Mutational analysis of a minibinder against a Pseudonocardiaceae carrier domain-containing protein

The starting design is a 94-residue helical minibinder that rests its first two helices against a carrier domain-containing protein from Pseudonocardiaceae.

Starting design: SNEEERRRKRRLKREIRELILEIEQAIARRGREPPPEVMEVLEEMADFMKQSDATVEELEEAADYLEELLDVAIEALAAGNIEALVEFVRRYLQ

Target: MSAQPFHLEDLMDILEDKAGLPAADRTTDASLTLEAAGLDSLAFLAVQAALETRYGFELPDEGLQHAPFADLVAAVNERLDQVNVA

All structures and all statements about binding here come from computation, not from experiment.

On binder helix 1, Ile20 and Leu21 cover a nonpolar patch formed by target Leu42, Leu45 and Ala46, while Glu24 touches target Leu42 close to the similarly charged Asp40. Binder Arg14 and Arg17 form salt bridges with target Glu52, and Arg10 forms one with target Glu58. From helix 2, binder Met39 and Leu42 meet target Leu42, Glu43 hydrogen-bonds to target Ser41, Met49 touches target Leu45, and Lys50 lies against target Asp61. Both chains have a leucine at position 42.

Each step applies one or more mutations to the incumbent, the best binder design so far.

1. L42F with A46S sharply decreases predicted affinity. In the incumbent, binder Leu42 rests against target Leu42, and binder Ala46 grazes target Leu42 and Leu45. The variant cannot be placed reliably on the target. A bulkier ring or a new hydroxyl may suit this nonpolar spot poorly, but the two effects are not separated.

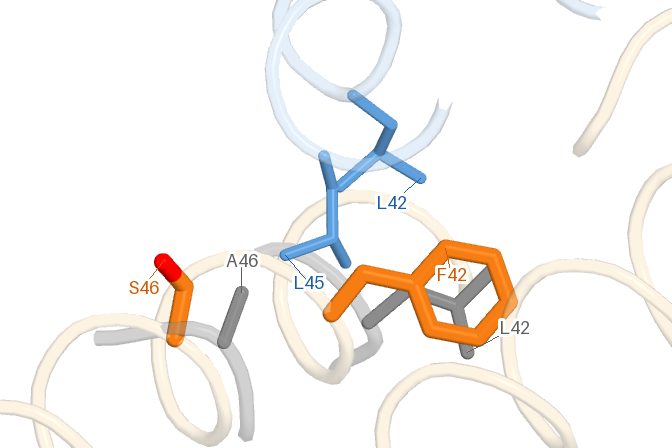
L42F and A46S overlaid on the incumbent's pose, with old side chains in gray, new ones in orange, and target Leu42 and Leu45 in blue. These views use one predicted model apiece and draw its polar contacts as dashes; only those that persist from model to model count as bonds in the text.

2. With R17Q, predicted affinity decreases steeply. Binder Arg17 lies across target Leu45 and Ala49 and pairs its charge with Glu52. Glutamine is shorter and neutral, and the variant has no dependable binding mode, which suggests that arginine's reach, its charge or both help anchor helix 1.

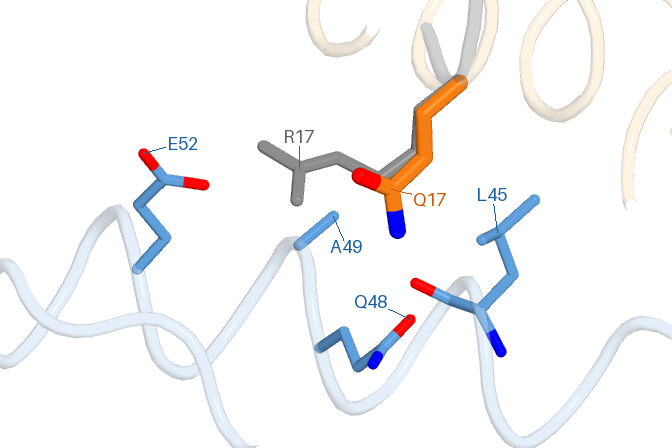
R17Q overlaid on the incumbent's pose, beside target Leu45, Gln48, Ala49 and Glu52.

3. E24K and A46E together cause a large decrease in predicted affinity. Lysine might be expected to relieve the repulsion between binder Glu24 and target Asp40, yet no convincing complex emerges. One possible cause is the glutamate at binder position 46, which puts a charge where alanine sat beside two target leucines.

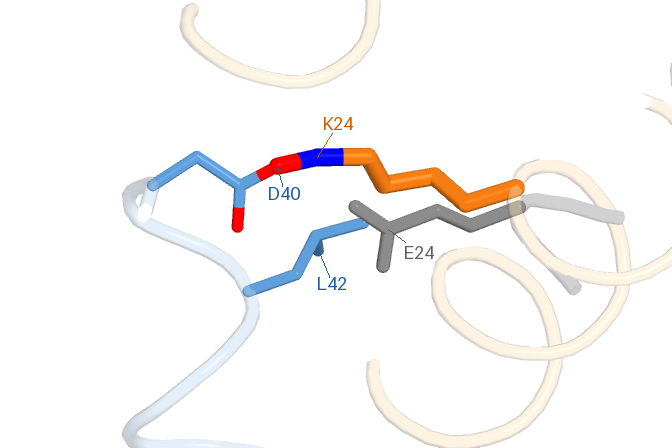
E24K with target Asp40 and Leu42.

4. L42Y greatly decreases predicted affinity. The incumbent has a leucine-to-leucine contact here, whereas the variant's placement is uncertain. Both aromatic replacements of binder Leu42, here and in step 1, accompany the same result, so the space probably suits a branched aliphatic side chain better than a ring.

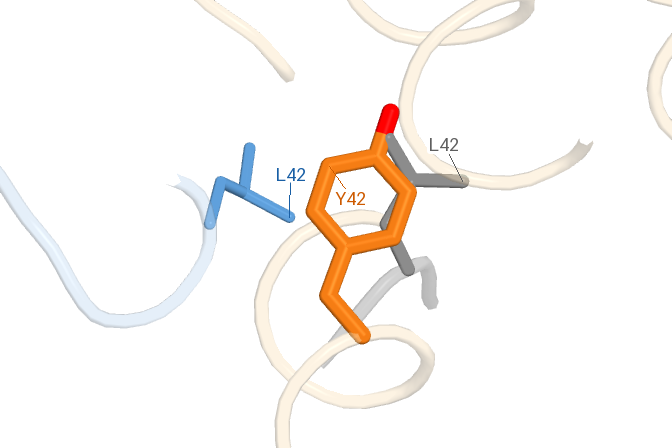
The binder's L42Y mutation opposite target Leu42.

5. E24F, A28V, E44G and E68R increase predicted affinity, and all four pass into the new incumbent. Binder Phe24 lies against target Ala19, Asp40 and Leu42, replacing a repulsive charge with a broad nonpolar surface. Binder Val28 just reaches target Gly20 and Gln25 gains contact with target Lys18, although Ile20 loses target Leu45. Binder positions 44 and 68 make no lasting contact before or after. E24F is the likeliest contributor, but it is not tested alone.

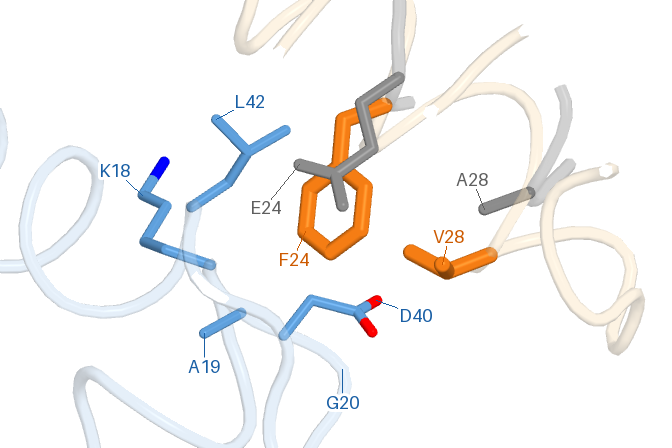
E24F and A28V with target Lys18, Ala19, Gly20, Asp40 and Leu42.

6. After R14K and L21R, predicted affinity decreases sharply. The incumbent's Arg14 pairs with target Glu52 and its Leu21 covers target Leu45 and Ala46, but the variant finds no well-defined position. Lysine preserves the charge at 14, so the more plausible problem is a long, charged arginine on the nonpolar patch.

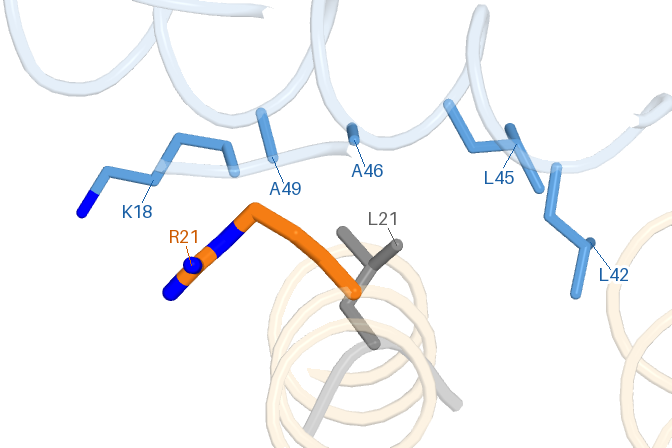
L21R among target Lys18, Leu42, Leu45, Ala46 and Ala49.

7. K50Y produces a large decrease in predicted affinity. Binder Lys50 forms a salt bridge with target Asp61 in the incumbent. Tyrosine instead touches target Phe44, Leu45, Gln48, Asp61 and Gln65, and hydrogen-bonds to Gln48. Other binder residues gain contacts with target Leu45 and Gln48, but Phe24 loses target Ala19, and Gln25 loses both its packing and its backbone hydrogen bond with target Lys18. The added contacts apparently do not make up for the lost ion pair and the looser hold of helix 1.

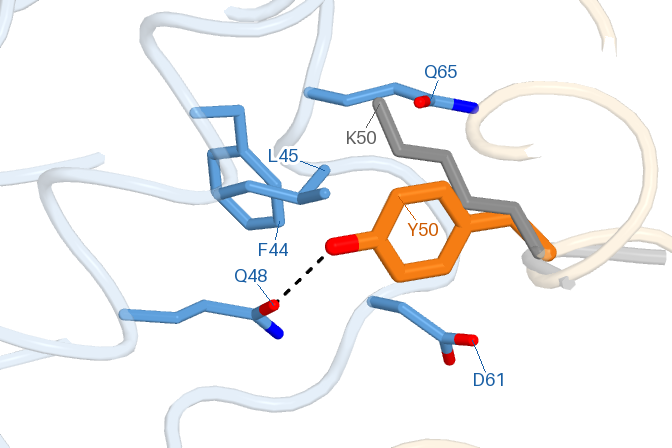
K50Y near target Phe44, Leu45, Gln48, Asp61 and Gln65, with the earlier binder overlaid on the new pose.

8. With M39F and E43D, predicted affinity increases, and the variant becomes the incumbent. Binder Phe39 keeps methionine's contacts with target Asp40 and Leu42. The shorter Asp43 retains the hydrogen bond to target Ser41 but gives up glutamate's packing against Ser41 and Leu42, and binder Ile20 regains target Leu45. Less flexible side chains may hold similar interactions at lower cost, though the contacts alone do not explain the gain.

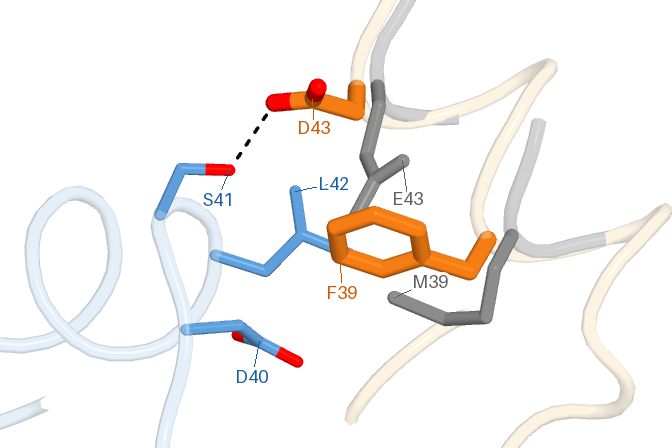
M39F and E43D with target Asp40, Ser41 and Leu42.

9. The combination of R8E, F24L, V28A and D43H strongly decreases predicted affinity. The binder shifts on the target. Its Leu24 keeps target Leu42 but not Ala19, Ala28 no longer reaches target Gly20, and His43 trades the hydrogen bond to target Ser41 for contact with Asp40 and Leu42. Binder Gln25 releases target Lys18 and Phe39 leaves target Asp40, while Lys50 gains a hydrogen bond to target Gln65. Position 8 stays out of contact, so the other three mutations are the likelier causes.

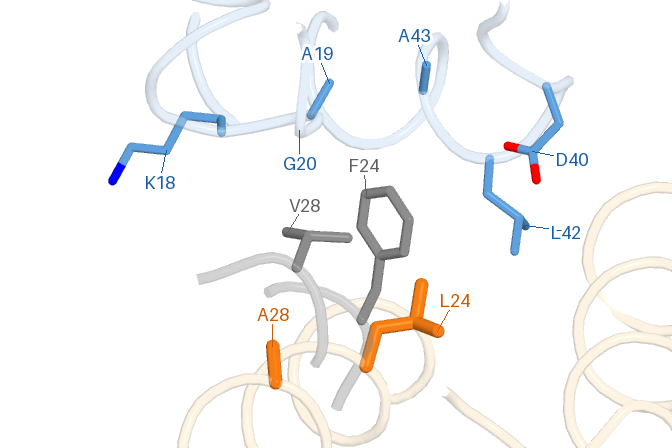
F24L and V28A with target Lys18, Ala19, Gly20, Asp40, Leu42 and Ala43.

10. L21P, F24W, F39L and K50L bring a steep decrease in predicted affinity. The original residues cover target Leu42 and Leu45 and supply the salt bridge to Asp61, and no reliable complex is modelled without them. Proline probably distorts helix 1, and leucine cannot form an ion pair, but the loss cannot be assigned to one mutation.

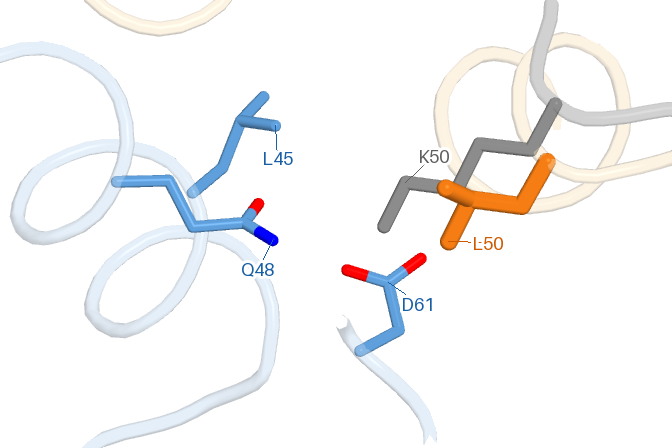
K50L overlaid on the incumbent's pose, near target Leu45, Gln48 and Asp61.

11. P34L increases predicted affinity and is carried forward. Binder Pro34 sits in a loop with no persistent target contact, whereas leucine brushes target Leu42. Binder Phe24 also gains target Ala43, while Ile20 loses target Leu45. Because the direct contact is so light, the benefit may come partly from a freer loop that lets neighbouring residues settle.

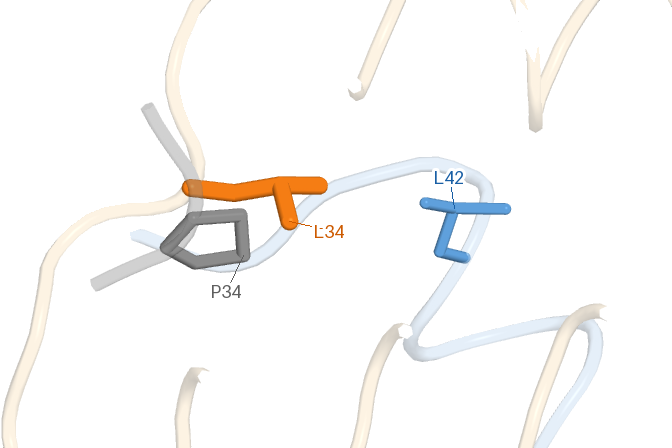
P34L with target Leu42.

12. With V28E, predicted affinity decreases. Binder Val28 sits against target Gly20, whereas glutamate only skims Ala19 and Gly20, and binder Phe24 loses target Ala43. Neither alanine nor glycine offers a countercharge, which may explain why a compact nonpolar residue is preferred.

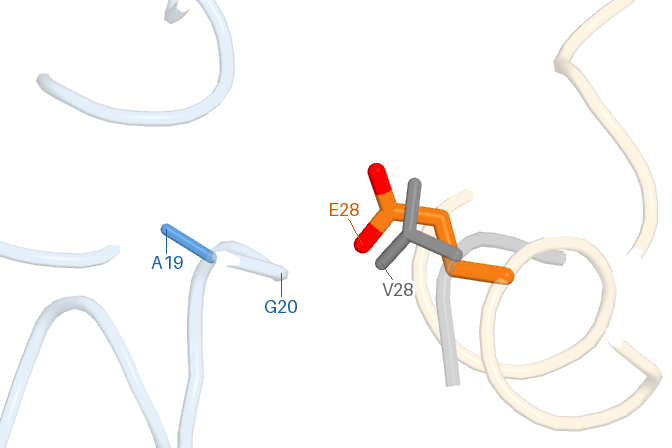
V28E with target Ala19 and Gly20.

13. R7A, F24H, D43K and E61R together decrease predicted affinity. Binder His24 hydrogen-bonds to target Asp40 and still meets Leu42, but lacks phenylalanine's contacts with Ala19 and Ala43. Binder Lys43 only grazes target Ser41 and Leu42, without aspartate's hydrogen bond. Binder positions 7 and 61 remain off the interface. The new polar bond seems insufficient to offset the losses at positions 24 and 43.

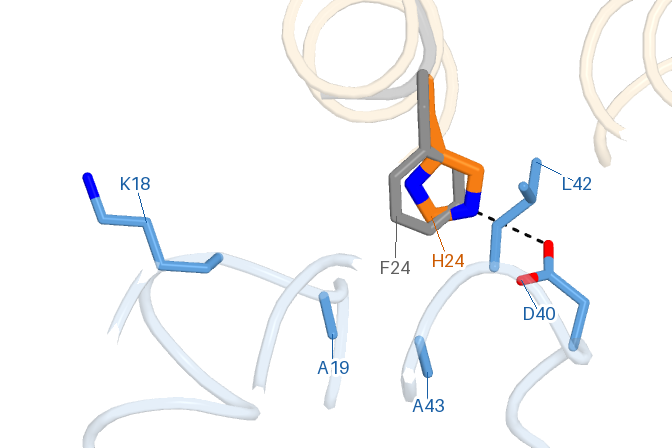
F24H with target Lys18, Ala19, Asp40, Leu42 and Ala43.

14. R8E and E87A leave predicted affinity essentially unchanged, and the incumbent stays. Neither binder position, on helices 1 and 4 respectively, engages the target before or after. This supports the view that R8E contributes little to the decrease in step 9.

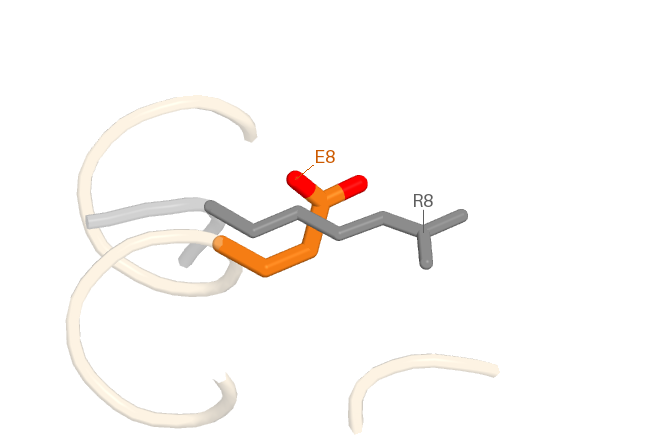
R8E, with no target residue near enough to be shown.

15. With R14K alone, predicted affinity holds about level, and the mutation is not retained. Lysine forms a salt bridge with target Glu52 just as arginine does, so either positive side chain appears adequate. The result also points to L21R as the main cause of the decrease in step 6.

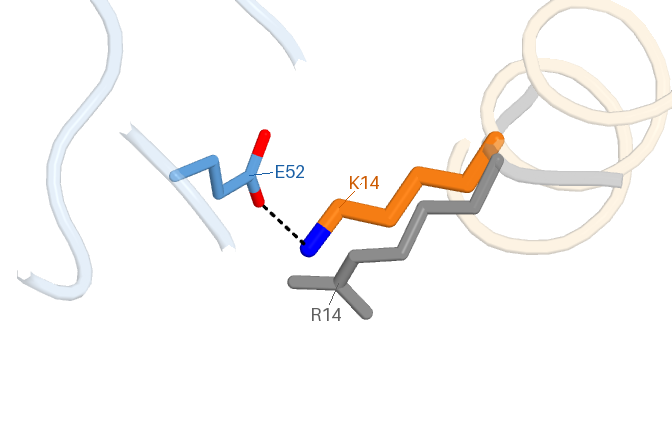
R14K with target Glu52.

16. M49W decreases predicted affinity. Binder Met49 touches target Leu45 only lightly in the incumbent, but tryptophan makes no stable target contact at all, and binder Arg17 loses target Ala49. The large, rigid ring may disturb its surroundings without adding useful interface.

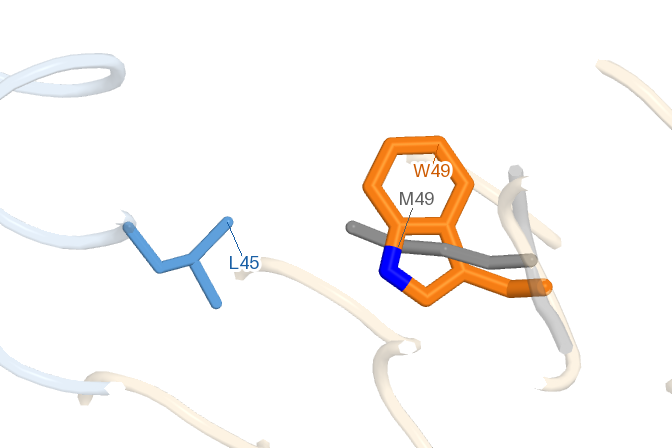
M49W with target Leu45.

17. R14N, F24M, Q25D and K50Y lead to a large decrease in predicted affinity. Binder Asn14 and Met24 make only glancing contacts with target Glu58 and Leu42, respectively, and Asp25 leaves target Lys18. Binder Tyr50 again exchanges a salt bridge for broad packing around target Asp61. The binder moves, so that its Arg17 switches from target Glu52 to Glu58, Asp43 approaches the like charge of target Asp40, and Leu21 and Val28 lose target Ala46 and Gly20. Removing several polar anchors together probably allows this slippage.

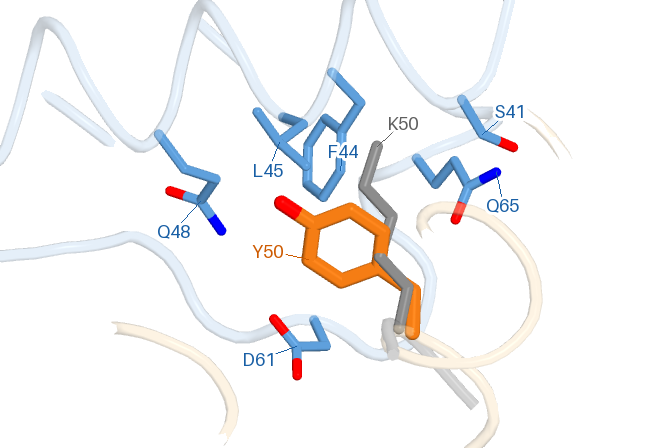
K50Y near target Ser41, Phe44, Leu45, Gln48, Asp61 and Gln65, with the earlier binder overlaid on the new pose.

The best design overall is the incumbent from step 11, which carries E24F, A28V, P34L, M39F, E43D, E44G and E68R. Its predicted affinity is far higher than that of the starting design, and its interface is modelled with confidence.

Final design: SNEEERRRKRRLKREIRELILEIFQAIVRRGRELPPEVFEVLDGMADFMKQSDATVEELEEAADYLERLLDVAIEALAAGNIEALVEFVRRYLQ

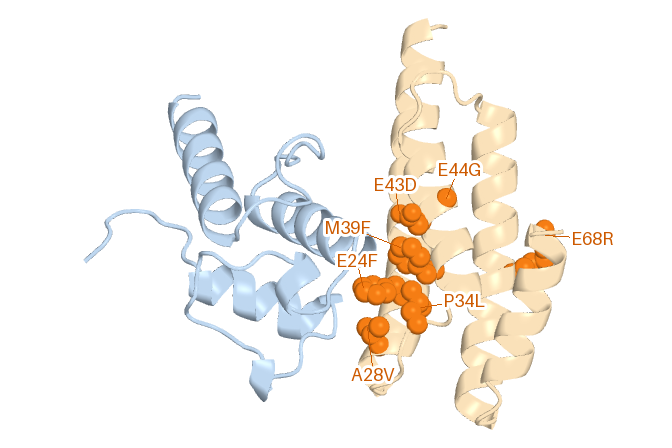
The final complex, with the target in pale blue, the binder in pale orange, and side chains that differ from the start as orange spheres.

The predictions favor a binder that surrounds target Leu42 and Leu45 with well-fitted nonpolar side chains: leucine at binder positions 21 and 42, and phenylalanine at 24 and 39, although both phenylalanines arrive alongside other mutations. Valine at 28 extends this surface to target Gly20, and leucine is preferred to proline at loop position 34.

Around that core, the favored designs keep specific polar partners. Binder Arg17 and either arginine or lysine at 14 pair with target Glu52, and Lys50 pairs with target Asp61. Binder Asp43 hydrogen-bonds to target Ser41, and Gln25 to the backbone of target Lys18.

The predictions disfavor aromatic rings at binder positions 42, 49 and 50, glutamine in place of Arg17, arginine at 21 and glutamate at 28. With less certainty, they also argue against polar residues at 46, proline within helix 1, and replacing Phe24 or Asp43. On this target, extra contacts do not raise predicted affinity when they come at the expense of the polar anchors.